# Shaping a nanobody against a response regulator

The target is a response regulator from Aliiroseovarius, possibly just one domain of it. The site is a surface of helices and neighbouring loops.

Target sequence: MVTVVYVDDETVICDEVRDALSYLPCNAHVFDDSHDCWEFLEKCDGKVDVLIADLMMPKLNGAELIQLCLASFGGSIKYVLISGRMETGESIRRILPNLDRVMSKPIKTAEFAKIVEAAS

The binder is a 123-residue nanobody, starting from: QVQLVESGGGLVQAGGSLRLSCAASGFTFNIQVAGWYRQAPGKEREFVAAIIWLSGSTYYADSVKGRFTISRDNAKNTVYLQMNSLKPEDTAVYYCAVYAVDRRNPRISYHYWGQGTQVTVSS

Predicted complex (target, then binder):
Amino acid sequence: MVTVVYVDDETVICDEVRDALSYLPCNAHVFDDSHDCWEFLEKCDGKVDVLIADLMMPKLNGAELIQLCLASFGGSIKYVLISGRMETGESIRRILPNLDRVMSKPIKTAEFAKIVEAAS
Amino acid sequence: QVQLVESGGGLVQAGGSLRLSCAASGFTFNIQVAGWYRQAPGKEREFVAAIIWLSGSTYYADSVKGRFTISRDNAKNTVYLQMNSLKPEDTAVYYCAVYAVDRRNPRISYHYWGQGTQVTVSS
Repeated sequence: MVTVVYVDDETVICDEVRDALSYLPCNAHVFDDSHDCWEFLEKCDGKVDVLIADLMMPKLNGAELIQLCLASFGGSIKYVLISGRMETGESIRRILPNLDRVMSKPIKTAEFAKIVEAAS
Repeated sequence: QVQLVESGGGLVQAGGSLRLSCAASGFTFNIQVAGWYRQAPGKEREFVAAIIWLSGSTYYADSVKGRFTISRDNAKNTVYLQMNSLKPEDTAVYYCAVYAVDRRNPRISYHYWGQGTQVTVSS
């Protein structure tokens, strides 16, 4: 079963995402703090299938979290970056070329289903 | 071909300091992230510190925060770990790791680990 990690500092969005992922065939872990997300990933040695991270988070932003994961766990995780503006996300793809996908908010349930299916 | 050479390990008394270095050699890459990891005998490898090469942003495990400082020298492709106020529980083999991309084709990535350097902290 696919293990999906989602992180976004907006708690309301995390609640919505947790609910949306509950309809999909995945083990979902949703965090509203990027440090909590990193601690989880460190403890499981990055043994997850997908990391979906919002770009704009305090302290450890989504691009930095993904870079830290790449350095720590290698390239086995599928990385999805979420940005409020598609142009900003695409600029980060030039610096971080191993992103599987860049998406804009709001993320629809159908998009989560595609992500889970591609990771299966 | 990327080579990582760690140095600076050794035996030190508790409360002491050591500075680890990791020199990355290879002529066709741009470092994206460099980090330090450690493994004590019978334990799993754990994260110590990392630096995002472009921005200089740094991240630390809670157990070393305030005592260890990661830094880099862009010109030398070298990452450092200044370890102060060392404790016996810091005893481990310390590994540096680098995530880098090819300078000409950034879709080609490199993820390399060093051979490790022993740090032993006695009481």

Numbering runs sequentially along each chain, without an antibody scheme. All structures and outcomes here are computed from models of the interface, and none is measured. Each candidate edits the binder and is compared with the parent sequence, the best design so far.

## 1. I52R

I52, in CDR2, rests against target Q67. What does arginine do here?

Computed binding goes down sharply, and the candidate has no reliable placement. Although target E64 is nearby, a long, charged side chain may be hard to accommodate.

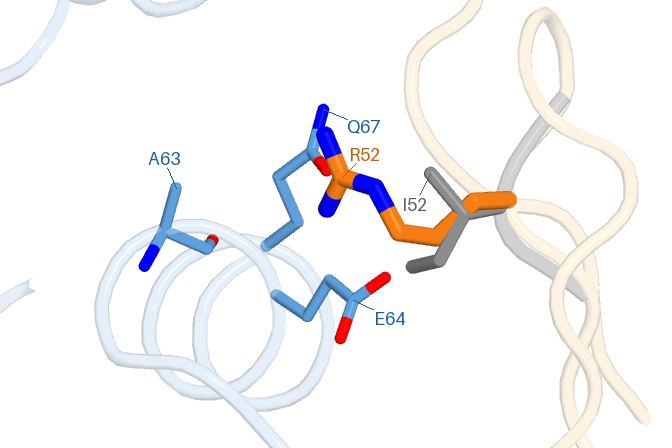
I52R laid onto the parent's pose near target A63, E64 and Q67, with the old side chain gray, the new one orange and target residues blue. Only one of the repeated predictions is pictured each time, with dashes for its possible hydrogen bonds; some don't hold up in repeat predictions, and the text doesn't count them.

## 2. Y59M and P106Y

Y59, in CDR2, lies against target L60, E64 and L68 and hydrogen-bonds to E64. P106, in CDR3, grazes target P97. How do methionine and tyrosine compare?

The candidate is predicted to bind better and becomes the parent sequence. M59 trades target E64 for H35 and W38 while keeping both leucines, and Y106 meets target R94 and P97. Either edit could help through added packing.

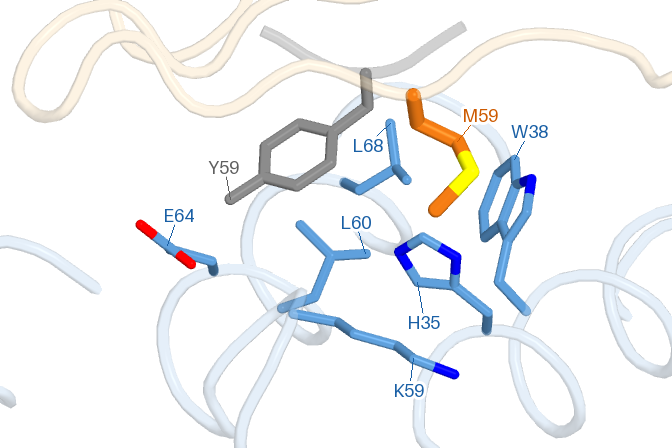
Y59M with target H35, W38, K59, L60, E64 and L68.

## 3. Y99R and Y106R

In CDR3, Y99 covers target L70 and A71, while Y106 touches target R94 and P97. What if both become arginine?

Predicted affinity falls steeply, with no dependable pose. One charge would face nonpolar residues and the other a target arginine, so either could be responsible.

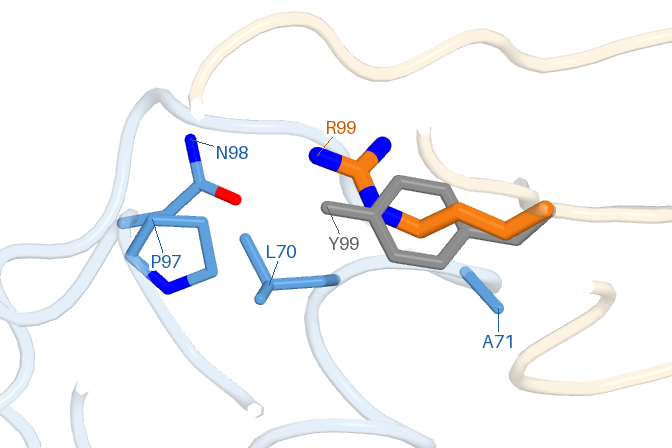
Y99R with target L70, A71, P97 and N98.

## 4. R107Y

R107, in CDR3, only brushes target P97 and N98. Does an aromatic ring change matters?

Computed binding stays about level, and the edit is not kept. Y107 settles against target P97, but that contact apparently adds little.

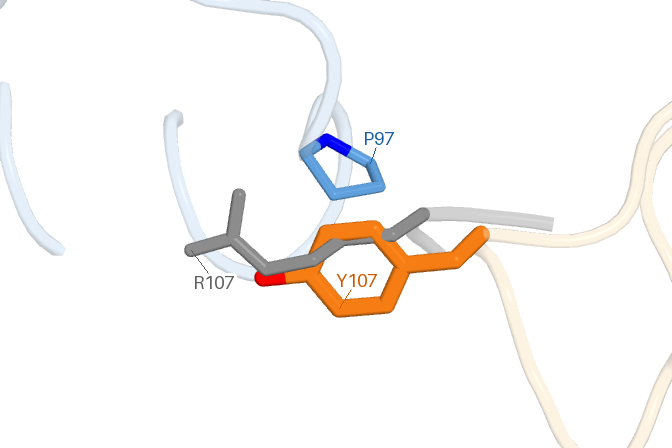
R107Y with target P97.

## 5. I52F

I52 now touches target E64 and Q67. How does phenylalanine fare?

This candidate is predicted to bind more tightly and takes over as the parent sequence. F52 contacts target L60, E64 and L68. Its broad ring probably covers nonpolar surface that isoleucine cannot reach, outweighing lost hydrogen bonds such as that from binder S57 to target E64.

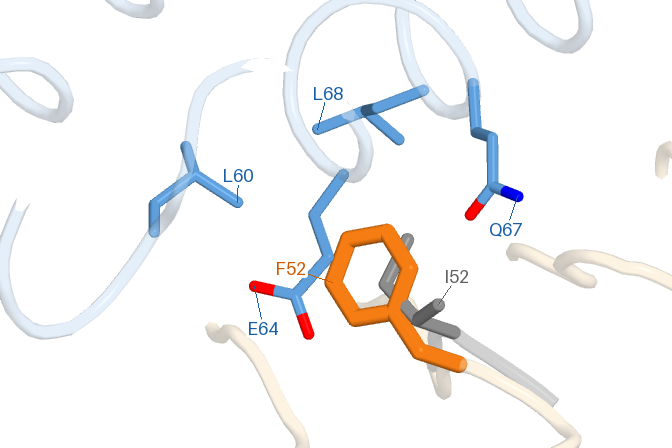
I52F with target L60, E64, Q67 and L68.

## 6. Y99S and H111F

Y99 sits on target L70 and A71 and hydrogen-bonds to N98. H111, also in CDR3, touches target A71 and G74 and bonds to the A71 backbone. What follows from serine and phenylalanine?

Predicted affinity drops a long way. S99 retains only target A71, F111 lies against target L70, G74 and G75, and both hydrogen bonds disappear. Lost packing at 99 or lost polarity at 111 may be the cause.

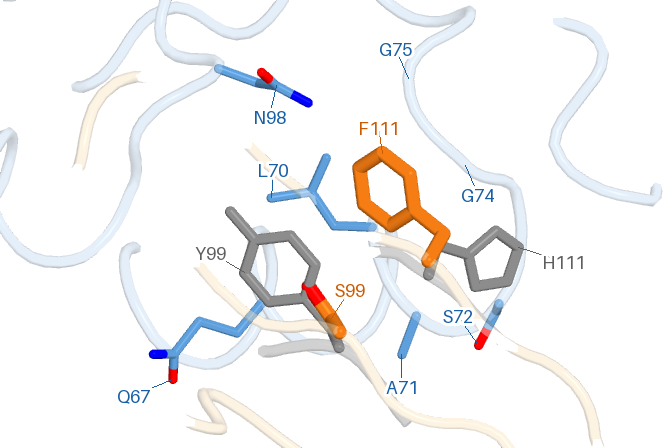
Y99S and H111F with target L70, A71, G74, G75 and N98.

## 7. V33L, F52L and S109K

V33, in CDR1, touches target Q67, and F52 covers target L60, E64 and L68. S109, in CDR3, hydrogen-bonds to target N98. Where do two leucines and a lysine lead?

The candidate is predicted to bind much worse, and its position on the target is uncertain. Three simultaneous edits leave the cause unresolved.

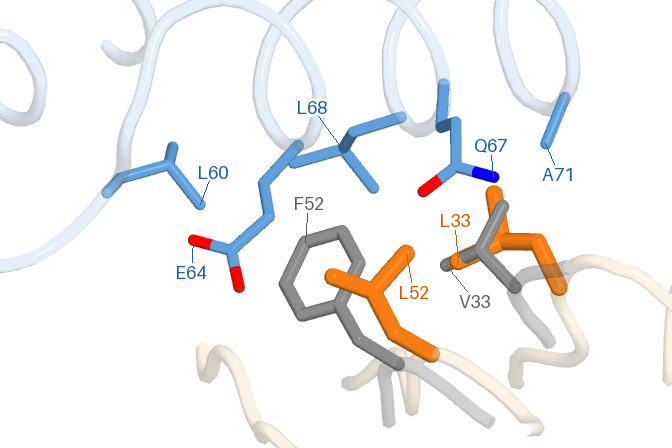
F52L and V33L with target L60, E64, Q67, L68 and A71.

## 8. Y99L

Y99 contacts target L70 and A71, with a hydrogen bond to N98. Can leucine take its place?

In this parent sequence, computed binding goes far down and no trustworthy pose emerges. Leucine cannot make that hydrogen bond, which may matter with these neighbours.

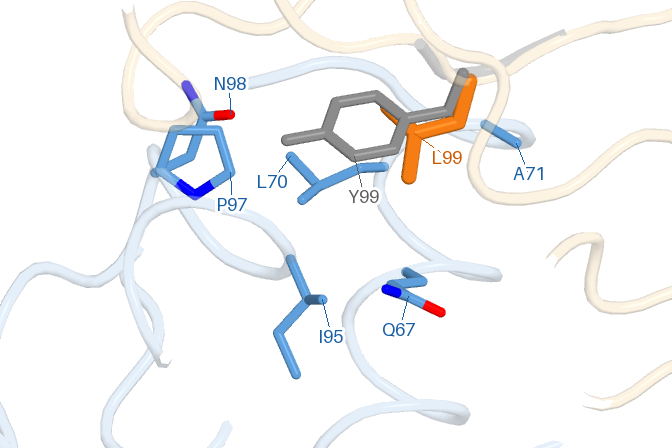
Y99L laid onto the parent's pose near target Q67, L70, A71, P97 and N98.

## 9. A50W and S55H

In CDR2, A50 just reaches target L68, and S55 skims target E64. What do larger side chains bring?

Predicted affinity falls heavily, without a convincing placement. Tryptophan may be too bulky beside the target helix, though histidine could also contribute.

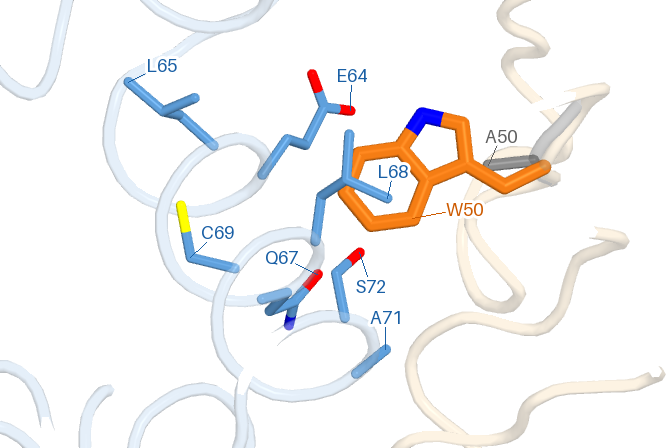
A50W laid onto the parent's pose near target E64, Q67, L68, A71 and S72.

## 10. Y106P and S109G

Y106 now leans on target R93 and R94, and S109 hydrogen-bonds to target N98. How does CDR3 respond to proline and glycine?

Computed binding goes up, and both edits carry forward. P106 only grazes target R93 and P97, and G109 grazes P97 and N98. However, binder Y99 gains packing against target Q67, L96 and N98, suggesting that the loop seats itself better.

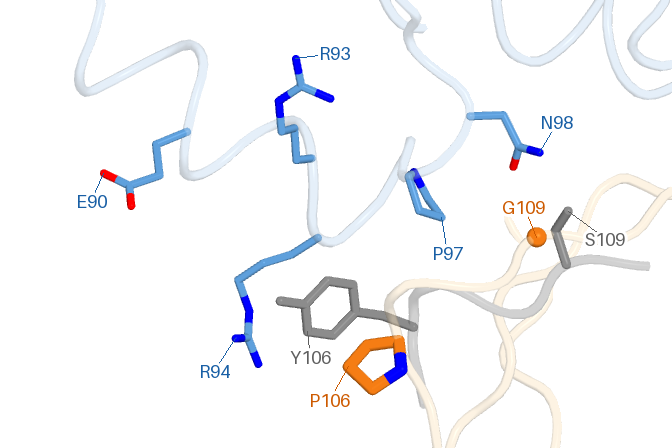
Y106P and S109G with target R93, R94, P97 and N98.

## 11. S57P

S57, in CDR2, makes marginal contact with target E64. What happens with proline?

The candidate is predicted to bind far more weakly. P57 has no lasting target contact, while binder F52 loses target L68 and binder M59 loses target H35. Proline's constrained backbone may displace these neighbours.

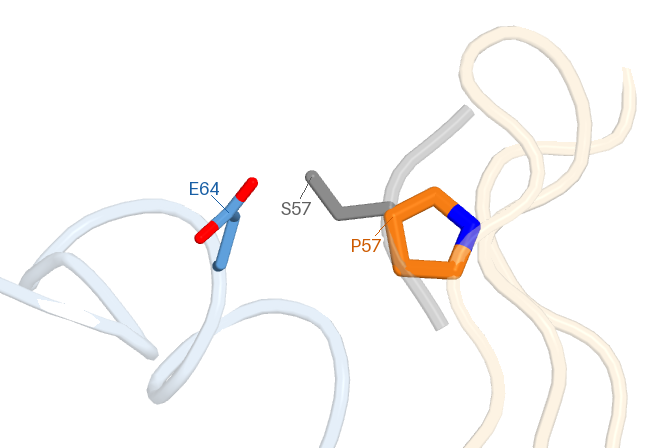
S57P with target E64.

## 12. F52I and M59Y

F52 touches target L60, E64 and L68, and M59 touches target H35, W38, L60 and L68. What if both return to their starting residues?

Predicted affinity falls markedly. I52 reaches only target Q67, while Y59 lies against target L60, E64 and L68 and bonds to E64. Binder Y99 also loses packing. Removing F52 is a plausible cause, given candidate 5.

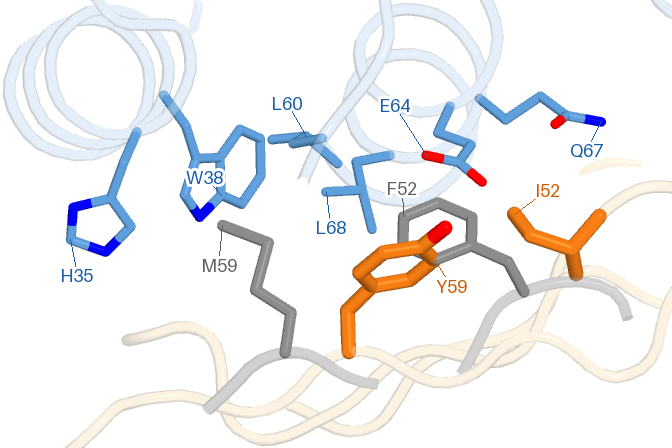
M59Y and F52I with target H35, W38, L60, E64, Q67 and L68.

## 13. F52M and Y99F

F52 lies across target L60, E64 and L68. Y99 touches target Q67, L70, A71, L96 and N98, hydrogen-bonding to the last. How do methionine and phenylalanine serve?

Computed binding goes down substantially, and the pose shifts. M52 keeps the same partners, whereas F99 contacts target L70, A71 and P97 without the hydrogen bond. Losing either the ring at 52 or the hydroxyl at 99 could explain it.

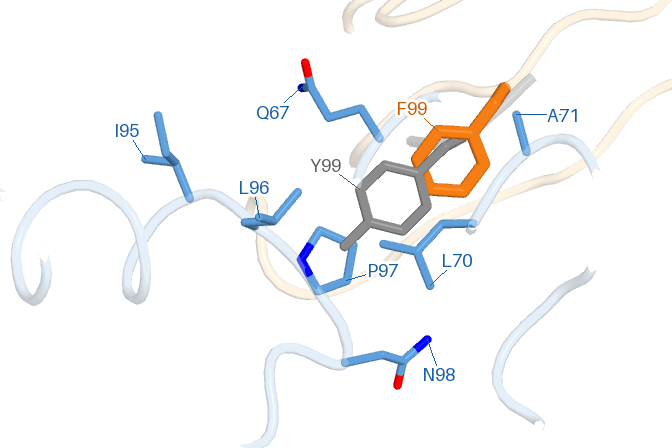
Y99F with target Q67, L70, A71, L96, P97 and N98.

## 14. F52L

F52 again starts against target L60, E64 and L68. What does leucine do on its own?

It is predicted to bind much worse. The binder moves, and L52 touches target E64 and Q67 but neither leucine. Being hydrophobic seems insufficient here without the ring's size and shape.

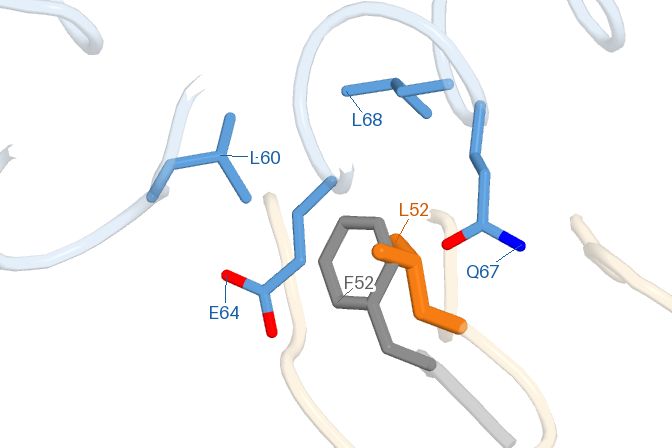
F52L with target L60, E64, Q67 and L68.

## 15. M59Y, Y99L and H111T

M59 meets target H35, W38, L60 and L68. Y99 spans target Q67, L70, A71, L96 and N98, and H111 touches target G74. How do tyrosine, leucine and threonine work together?

Predicted affinity rises, making this the parent sequence. Y59 hydrogen-bonds to target H35 and keeps the other partners. L99 rests on target Q67, L70 and A71, while T111 touches A71 and bonds to the L70 backbone. Binder Q32 also gains a bond to target Q67. No edit can be credited alone, but the contrast with candidate 8 suggests that L99 depends on its surroundings.

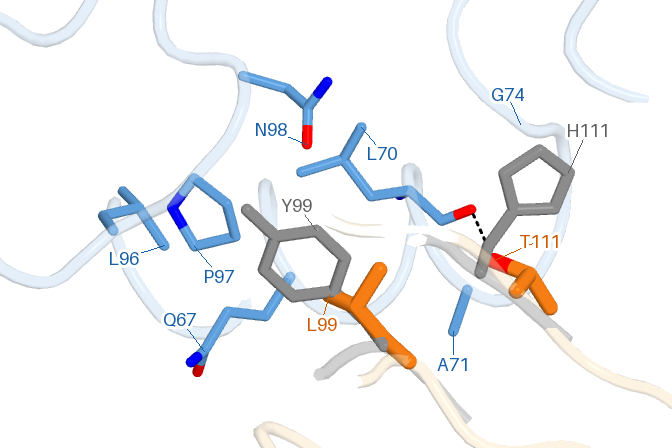
Y99L and H111T with target Q67, L70, A71, G74, L96 and N98.

## 16. Y59R and V101P

Y59 bonds to target H35 and covers W38, L60 and L68. V101, in CDR3, sits against target P97. What comes of arginine and proline?

The candidate is predicted to bind far worse. R59 keeps target H35 but loses the hydrophobic partners, and P101 loses steady contact. Reduced packing at either position is the likely cost.

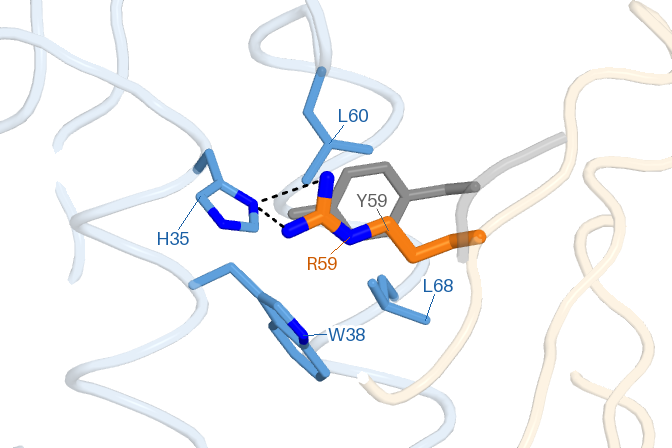
Y59R with target H35, W38, L60 and L68.

## 17. S55R, S57P and P106V

S55 and S57 lightly touch target E64, and P106 skims target P97. What is the effect of arginine, proline and valine?

Computed binding goes down greatly, leaving no credible pose. S57P is a suspect after candidate 11, although the other edits may contribute.

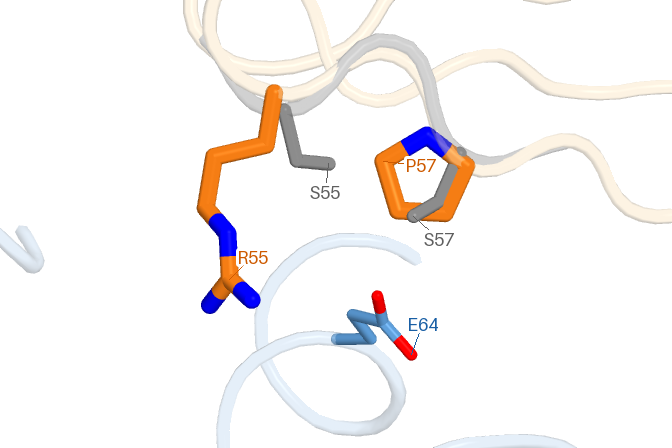
S55R and S57P laid onto the parent's pose near target E64.

## What this target wants from a binder

Candidate 15 is the best overall, with a confidently modelled interface and far better predicted binding than the start. Its net edits are I52F, Y99L, S109G and H111T.

Final sequence: QVQLVESGGGLVQAGGSLRLSCAASGFTFNIQVAGWYRQAPGKEREFVAAIFWLSGSTYYADSVKGRFTISRDNAKNTVYLQMNSLKPEDTAVYYCAVLAVDRRNPRIGYTYWGQGTQVTVSS

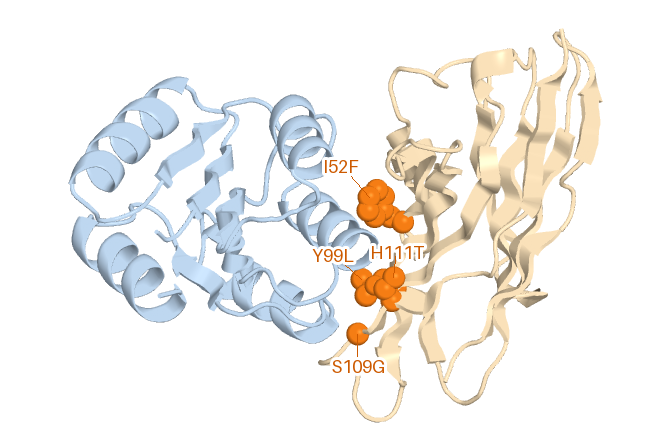
The final complex, with the target pale blue, the binder pale orange and side chains differing from the start as orange spheres.

The predictions favor covering target W38, L60 and L68 with large nonpolar side chains. Phenylalanine at binder position 52 has the clearest support, and 59 accommodates methionine or tyrosine depending on context. Framework F47 adds to this patch, while framework Y37 hydrogen-bonds to target S72.

In CDR3, the predictions favor tyrosine at 99 over target L70 and A71, or leucine when accompanied by Y59, G109 and T111. A polar residue at 111 can bond to the target backbone, V101 covers target P97, and P106 with G109 appears to help the loop settle.

The models argue against arginine or smaller aliphatic residues at 52 and proline at 57. Arginine at 59 or 99 and tryptophan at 50 also look unfavorable, though each appears only alongside another edit.